# Editing a minibinder against a sigma-70 region 4 protein

The surface covered by this binder was mostly one long helix of the target, together with the target's nearby N-terminus. Arginines, histidines and acidic side chains lined it, with isoleucines in between. The target was an RNA polymerase sigma-70 region 4 domain-containing protein from Eubacteriales, and its sequence here may represent a single domain.

Target: MKRSTIKKAMENLRAARTQVDSIERSIQNIHSGYAKDSVKASSPNFPYTEHTVVVEGYTEGEHQRALADLEIKREHWMHQVRIAERVLNRVEPEMQDILRRYYENGQTMEEIGEALGYTKGRISQKIKVFFSESKD

Starting binder: DDDDEELFQEIFQELVEVSGRLLRIIIYVKENSDDGDDYDYIRKKAISQLIHYIRFFLEFVDDDDDDDDDDDD

Backbone model:
Amino acid sequence: MKRSTIKKAMENLRAARTQVDSIERSIQNIHSGYAKDSVKASSPNFPYTEHTVVVEGYTEGEHQRALADLEIKREHWMHQVRIAERVLNRVEPEMQDILRRYYENGQTMEEIGEALGYTKGRISQKIKVFFSESKD
Amino acid sequence: DDDDEELFQEIFQELVEVSGRLLRIIIYVKENSDDGDDYDYIRKKAISQLIHYIRFFLEFVDDDDDDDDDDDD
């Protein structure tokens, strides 16, 4: 298994979670508008006038394209999150706690050391060795 | 080792699940879009993302250069 790929996924974990949250909010906004349009679509009465296009102005195709685009983007960022989570779930508990604090929660190595009883340098060494261990 | 094999199986299962989700997105847009340009755009993006997962999976299972990978910080 390639450690550089794992390290990259871990380094991006907090940013990837932020992107997923932003994308999920955007999808929720589309669903709120889509639910309104879906009610209109299930009543096949005409409401598509040109000057109401902004409110009901997404065609169904534009709405579907926007949703599909966001879902594909979500899969991109979720991939990085899932890889990081799968790695973390298989790591010994102390090292998992260090990696979650550092990469997921954004704690500094000094903060982690204070919480766990290690120096900043010891925390740095543990993380470095973890990603450099080609000798398993 | 059972733990390594379990991780491999989980990553492979993720590839299968992602492939299914991407295909459903493509089919949904094909069925609900009258504009071939929108369908073509979404299909290209979905295929590009699928290729990305396949490359990740192949790199994940490739053991040829584990020992040669000097990933010091």
């Amino acid at each position: 298994m390639k450690r550089s790929t794992i390290k990259k996924a871990m380094e991006n974990l907090r940013a990837a979670r932020t992107q997923v949250d932003s994308i999920e909010r955007s999808i929720q906004n589309i669903h709120s508008g889509y639910a309104k349009d879906s009610v209109k679509a299930s009543s096949p009465n005409f409401p598509y006038t040109e000057h109401t296009v902004v409110v009901e102005g997404y065609t169904e195709g534009e709405h579907q394209r926007a949703l599909a685009d966001l879902e594909i983007k979500r899969e991109h960022w979720m991939h990085q999150v899932r890889i990081a989570e799968r790695v973390l779930n298989r790591v010994e508990p102390e090292m998992q706690d260090i990696l979650r604090r550092y990469y997921e929660n954004g704690q500094t190595m000094e903060e982690i050391g204070e919480a766990l009883g290690y120096t900043k340098g010891r925390i740095s060494q543990k993380i470095k060795v973890f990603f450099s261990e080609s000798k398993d | 080792d059972d733990d390594d094999e379990e991780l491999f199986q989980e990553i492979f299962q993720e590839l299968v699940e992602v492939s299914g989700r991407l295909l459903r997105i493509i089919i949904y847009v094909k069925e609900n879009s009258d504009d071939g340009d929108d369908y073509d755009y979404i299909r290209k993006k979905a295929i590009s993302q699928l290729i990305h997962y396949i490359r990740f999976f192949l790199e994940f299972v490739d053991d040829d250069d584990d020992d040669d990978d000097d990933d010091d910080d």

The 73-residue binder laid two helices across this surface. All structures and binding effects were computed, not measured, and may be mistaken. Each mutant was compared with the parent, meaning the best design up to that point.

## Glu6→Asp

Glu6, in the binder's first helix, formed a salt bridge with the target's Arg90. Shortening it to aspartate appeared inconsequential for predicted binding, so the parent stayed. Asp6 still reached Arg90, through a hydrogen bond involving the backbone, which suggested that the original bridge was dispensable.

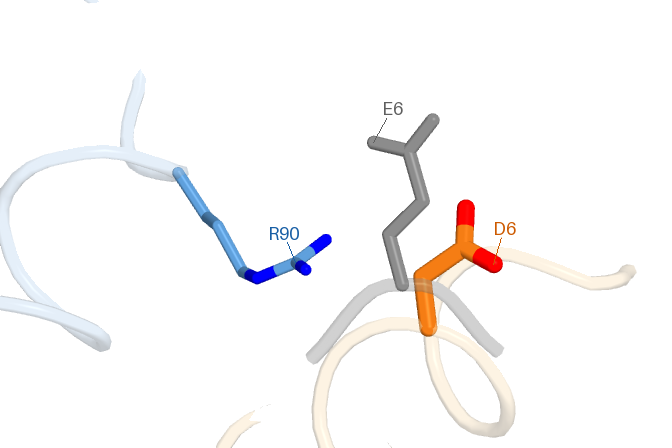
Glu6→Asp beside Arg90, with the old side chain in gray, the new one in orange and target residues in blue. In every panel, a dashed line is a polar contact in that particular model; the discussion ignores those that don't recur across predictions.

## Asp38→Gln

Asp38, in the binder's second helix, lay against the target's Arg65 and paired with its charge. The call for Asp38→Gln was that predicted binding was flat, and the edit was not kept. Gln38 gave up the salt bridge but still rested on the arginine, which may have been enough.

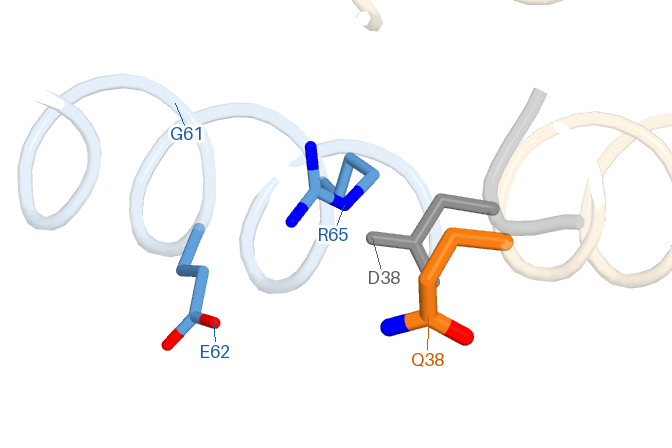
Asp38→Gln with the target's Gly61, Glu62 and Arg65.

## Glu10→Lys

The first-helix residue Glu10 leaned on the target's Arg86 and formed salt bridges with it and Arg90. The lysine mutant was predicted to bind more loosely than the parent and was dropped. It could not be placed reliably on the target, plausibly because a positive charge now faced the arginines.

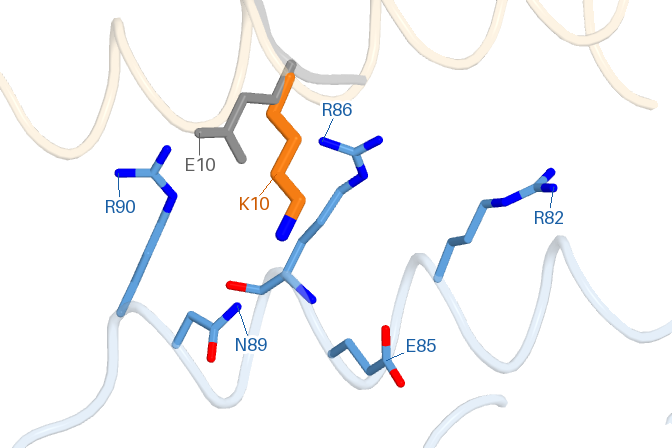
Glu10→Lys, laid onto the parent's pose, with the target's Arg82, Glu85, Arg86, Asn89 and Arg90.

## Ile42→Gln

From the second helix, Ile42 nestled against the target's Arg65, Ala68 and Asp69. Ile42→Gln gave a worse binder in the prediction and was discarded. The mutant's binding position was uncertain, but a flexible amide was probably a poor substitute for a branched hydrocarbon next to Ala68.

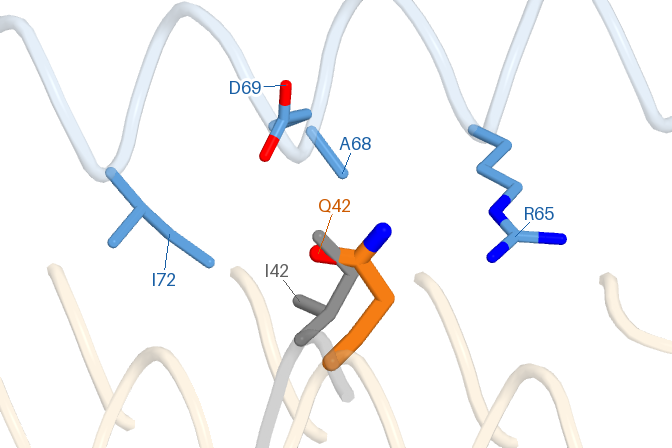
Ile42→Gln with the target's Arg65, Ala68, Asp69 and Ile72.

## Asp73→Gln

Asp73, at the tip of the binder's acidic tail, only grazed the target's Lys128. With glutamine engineered in, the target was expected to find an essentially unchanged partner, and the parent stood. Gln73 made no lasting contact, so this end of the chain seemed to contribute little.

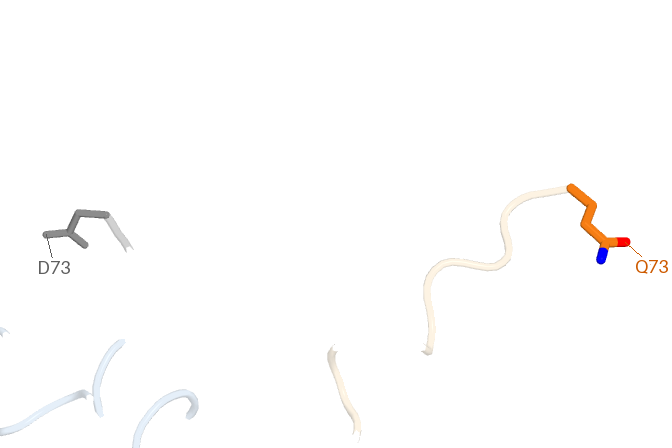
Asp73→Gln, with the old binder laid onto the new pose and no target residue near enough to draw.

## Asp38→Pro

This edit put proline in place of the second-helix aspartate that paired with the target's Arg65. Once it was introduced, predicted binding weakened, and it was rejected. No trustworthy pose emerged. Since glutamine had been tolerated, charge loss was an unlikely explanation. Proline's rigid ring and missing backbone NH may have disturbed the helix instead.

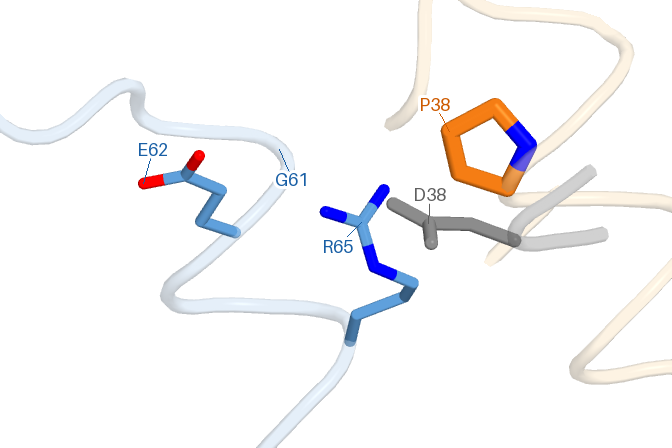
Asp38→Pro with the target's Gly61, Glu62 and Arg65.

## Asn32→His

Asn32, late in the first helix, brushed the target's Glu60, Gly61 and Gln64. Histidine appeared to make little difference to modelled binding and was not adopted. His32 only skimmed Gln64, as might be expected at the rim of the interface.

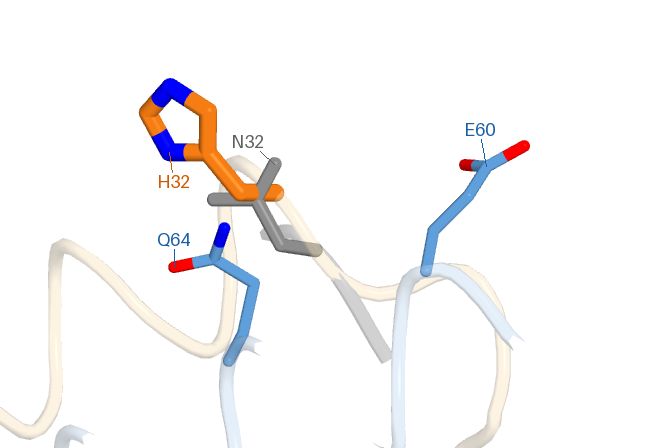
Asn32→His with the target's Glu60 and Gln64.

## Asp71→Ile

Asp71 sat in the binder's tail without any stable hold on the target. Predicted binding came out level for Asp71→Ile, leaving the parent in place. Ile71 found no partner either, so the hydrophobic side chain apparently had nothing to bury itself against.

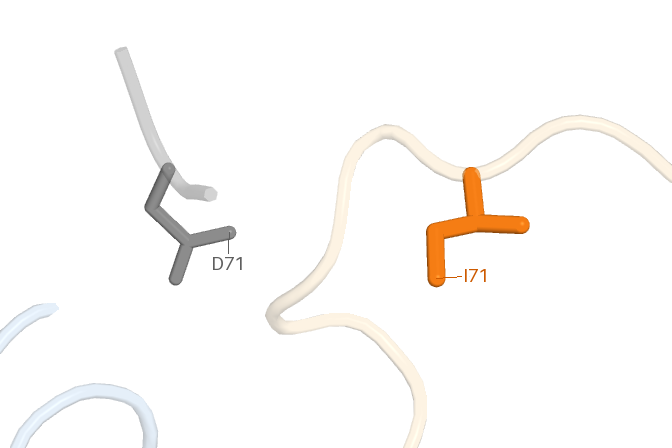
Asp71→Ile, with the old binder laid onto the new pose and no target residue within drawing range.

## Asp64→Ile

Asp64, toward the end of the second helix, also had no persistent target contact. The isoleucine mutant was predicted to bind far more tightly and became the new parent.

Ile64 settled against the target's Met1. Methionine's nonpolar side chain suits isoleucine much better than a carboxylate, which is costly to take out of water, and this likely drove the gain. Farther along, the binder's Glu14 picked up contacts with the target's His79 and Ile83, while Glu10 lost its bridge to Arg90.

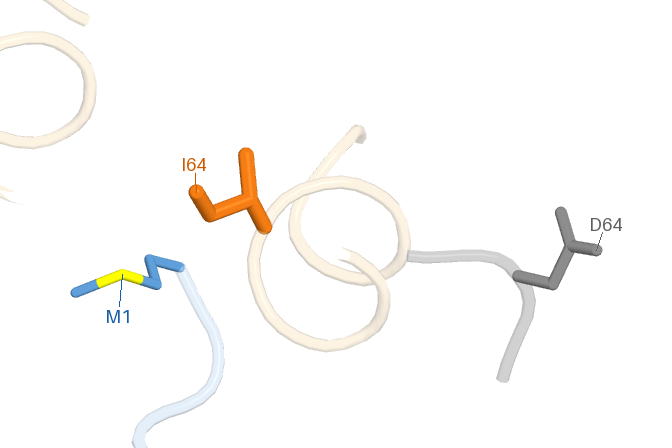
Asp64→Ile beside the target's Met1, with the old binder laid onto the new pose.

## Phe56→Leu

In the second helix, Phe56 touched the target's Thr5 and Ile83, spanning its N-terminal and long helices. Phe56→Leu made a far worse binder by prediction and was set aside. Leu56 held no consistent contact, and the binder's distant Tyr28 no longer lay against the target's Gln64. Leucine was probably too short to fill the ring's space, despite being hydrophobic.

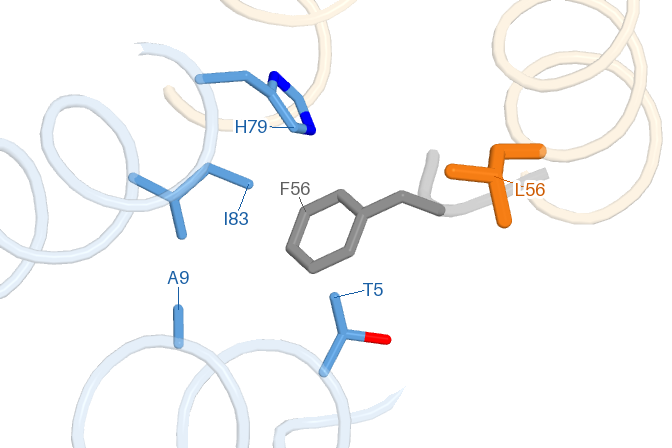
Phe56→Leu with the target's Thr5, Ala9, His79 and Ile83.

## Ile25→Asn

Ile25, in the first helix, covered the target's Ala68, Glu71 and Ile72. Given asparagine here, the binder was expected to be a looser partner, so isoleucine stayed. Asn25 lost steady contact with all of them. As at position 42, a polar amide seemed ill suited to this largely nonpolar patch.

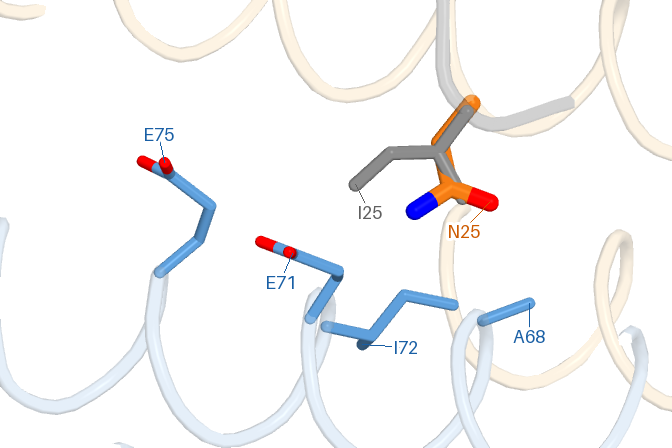
Ile25→Asn with the target's Ala68, Glu71, Ile72 and Glu75.

## Asp4→Ile

Asp4, near the start of the first helix, rested against the target's Met1. With isoleucine introduced, the design became a weaker binder in the model and went no further. Ile4 still touched Met1, so the local contacts did not explain the drop. The binder's Glu14 did lose its contacts with the target's His79, though the connection was unclear.

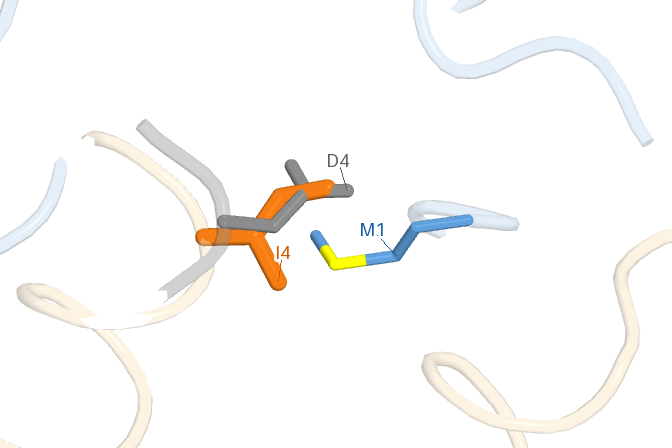
Asp4→Ile with the target's Met1.

## Tyr53→Asn

In this parent, the second-helix Tyr53 lay against the target's His76 and His79 and hydrogen-bonded to the backbone of Glu75 and His76. Tyr53→Asn appeared beneficial to predicted binding and was carried forward.

Asn53 kept only the His79 contact, but the binder's Val18 and Leu22 now met the target's Glu75, and Tyr41 met Asp69. Removing the bulky ring may have let the helices seat better, outweighing the lost hydrogen bonds.

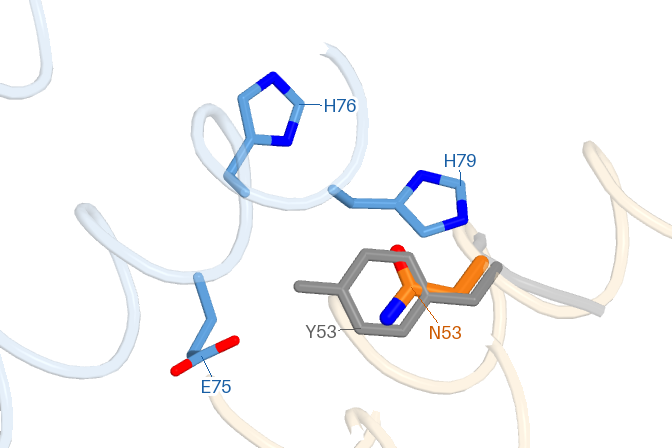
Tyr53→Asn with the target's Glu75, His76 and His79.

## Phe60→Leu

Phe60, a helical turn beyond Phe56, fitted against the target's Met1, Thr5 and Ile6. The call for Phe60→Leu was that predicted binding was down, and phenylalanine was retained. Leu60 reached Met1 and Thr5 but missed Ile6, suggesting that this site also needed the larger side chain.

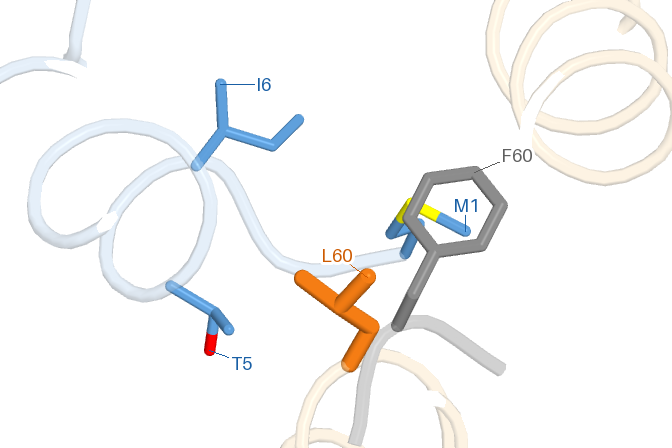
Phe60→Leu with the target's Met1, Thr5 and Ile6.

## Val18→Ser

Val18, midway along the first helix, sat against the target's Glu75. The serine mutant was computed to bind more tightly and took over as parent.

Ser18 hydrogen-bonded to Glu75 and touched His79, and the binder's Glu14 regained its hydrogen bond to His79. A small hydroxyl probably suited this polar spot because it could give the carboxylate a partner, which valine's methyl groups could not.

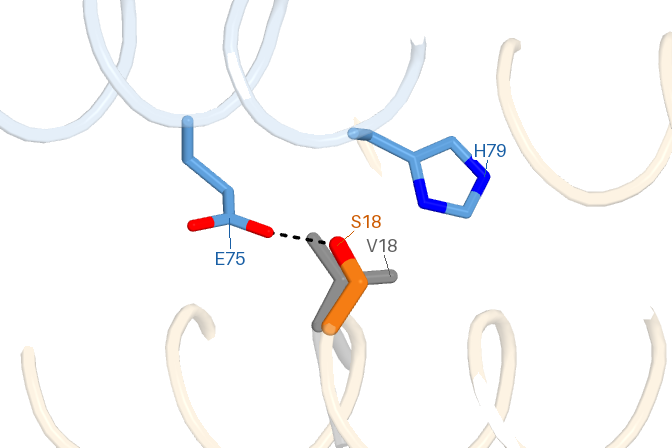
Val18→Ser with the target's Glu75 and His79.

## Tyr41→Asn

Tyr41, in the second helix, lay across the target's Arg65 and Asp69. Tyr41→Asn brought no real change in predicted binding, and the parent was kept. Asn41 had no stable contact, so the ring's packing against these charged residues was apparently worth little.

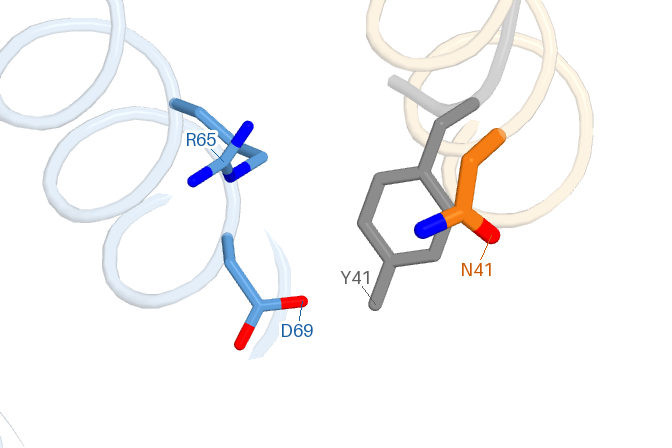
Tyr41→Asn with the target's Arg65 and Asp69.

## Leu7→Trp

The first-helix Leu7 was tucked among the target's Met1, Val87 and Arg90. With tryptophan built in, the target was predicted to find a looser partner, and the edit was dropped. Trp7 gained Ile6 but left Arg90, and the salt bridges from the binder's Asp3 to Arg90 and Glu14 to Arg82 disappeared. The large indole may have nudged the helix out of position.

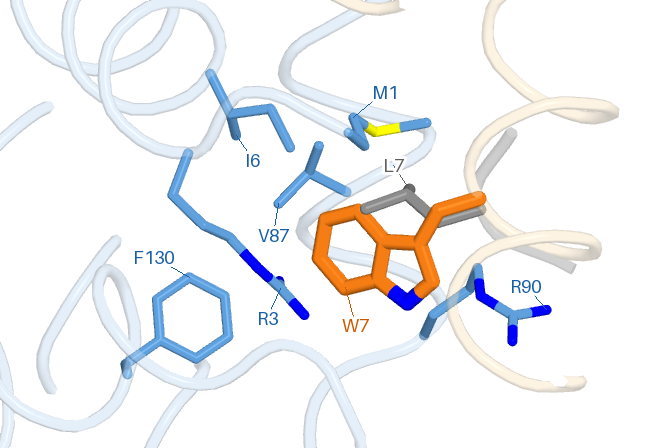
Leu7→Trp with the target's Met1, Arg3, Ile6, Val87, Arg90 and Phe130.

## Asp63→Gln

Asp63, in the second helix, touched the target's Lys2 and hydrogen-bonded to Ser4 and Thr5, including their backbone. Once glutamine replaced it, modelled binding was weaker, so aspartate remained.

Gln63 lost those hydrogen bonds and merely grazed Lys2. Aspartate had probably capped the start of the target's N-terminal helix, where free backbone NH groups welcome a short, negative side chain. Glutamine is both longer and neutral.

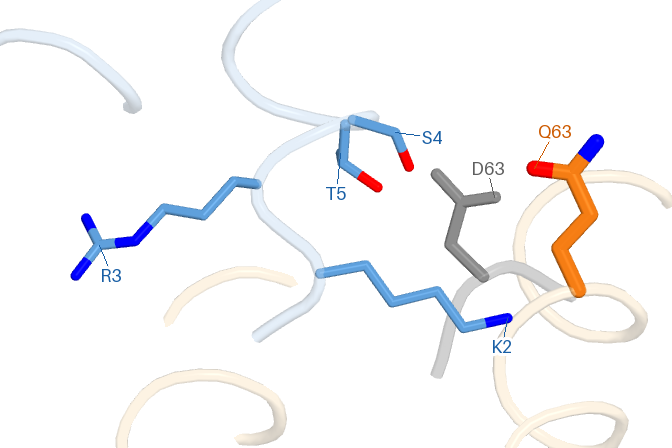
Asp63→Gln with the target's Lys2, Arg3, Ser4 and Thr5.

## Glu14→Trp

From the first helix, Glu14 formed salt bridges with the target's Arg82 and Arg86 and hydrogen-bonded to His79, although it sat near the like-charged Glu75. Tryptophan appeared severely detrimental to predicted binding and was rejected.

Trp14 lay against Met78, His79 and Arg82 but made none of those polar bonds, and the binder's Glu17 also lost its bridge to Arg86. The aromatic packing apparently could not replace a charge placed between arginines.

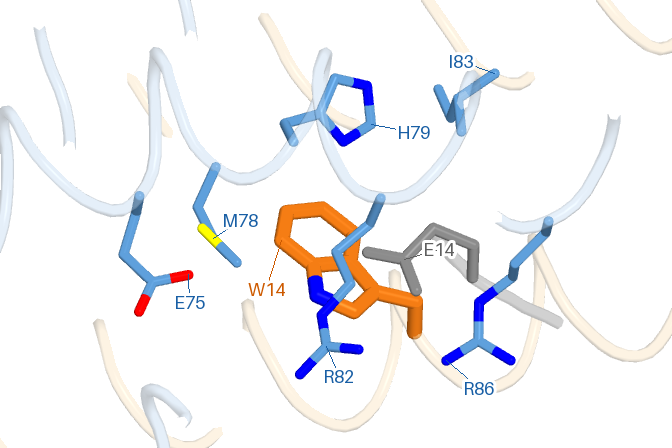
Glu14→Trp with the target's Glu75, Met78, His79, Arg82, Ile83 and Arg86.

## The resulting design and what the target wanted

The best design carried Asp64→Ile/Tyr53→Asn/Val18→Ser. It was predicted to bind far better than the starting binder, with a confidently modelled interface.

Final binder: DDDDEELFQEIFQELVESSGRLLRIIIYVKENSDDGDDYDYIRKKAISQLIHNIRFFLEFVDDIDDDDDDDDD

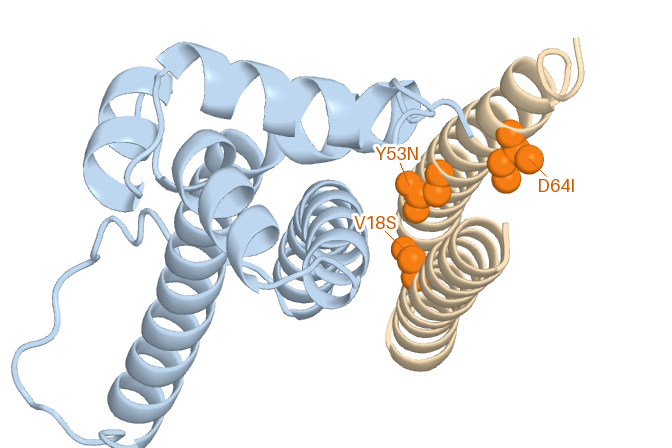
The final complex, with the target in pale blue, the binder in pale orange and the side chains changed from the start as orange spheres.

Around the target's Met1, Thr5, Ile6 and Ile83, the predictions favored well-fitted hydrophobic side chains on the binder: Phe56, Phe60, Ile64 and Leu7. Beside them, the binder's Asp63 supplied hydrogen bonds to the target's Ser4 and Thr5. At the other end, the binder's Ile25 and Ile42 suited the nonpolar patch at the target's Ala68 and Ile72.

Facing the target's Arg82 and Arg86, the predictions favored acids at binder positions 10 and 14. Near the target's Glu75 and His79, they preferred the small polar Ser18 and Asn53. Binder positions 6, 32, 38, 41, 71 and 73 each tolerated a substitution without a predicted gain.

The edits to avoid, by these predictions, were shrinking Phe56 or Phe60, putting amides at 25, 42 or 63, reversing the charge at 10, and placing tryptophan at 7 or 14 or proline at 38. Isoleucine helped at 64 but hurt at 4, although both touched the target's Met1, so added hydrophobicity had to be judged position by position.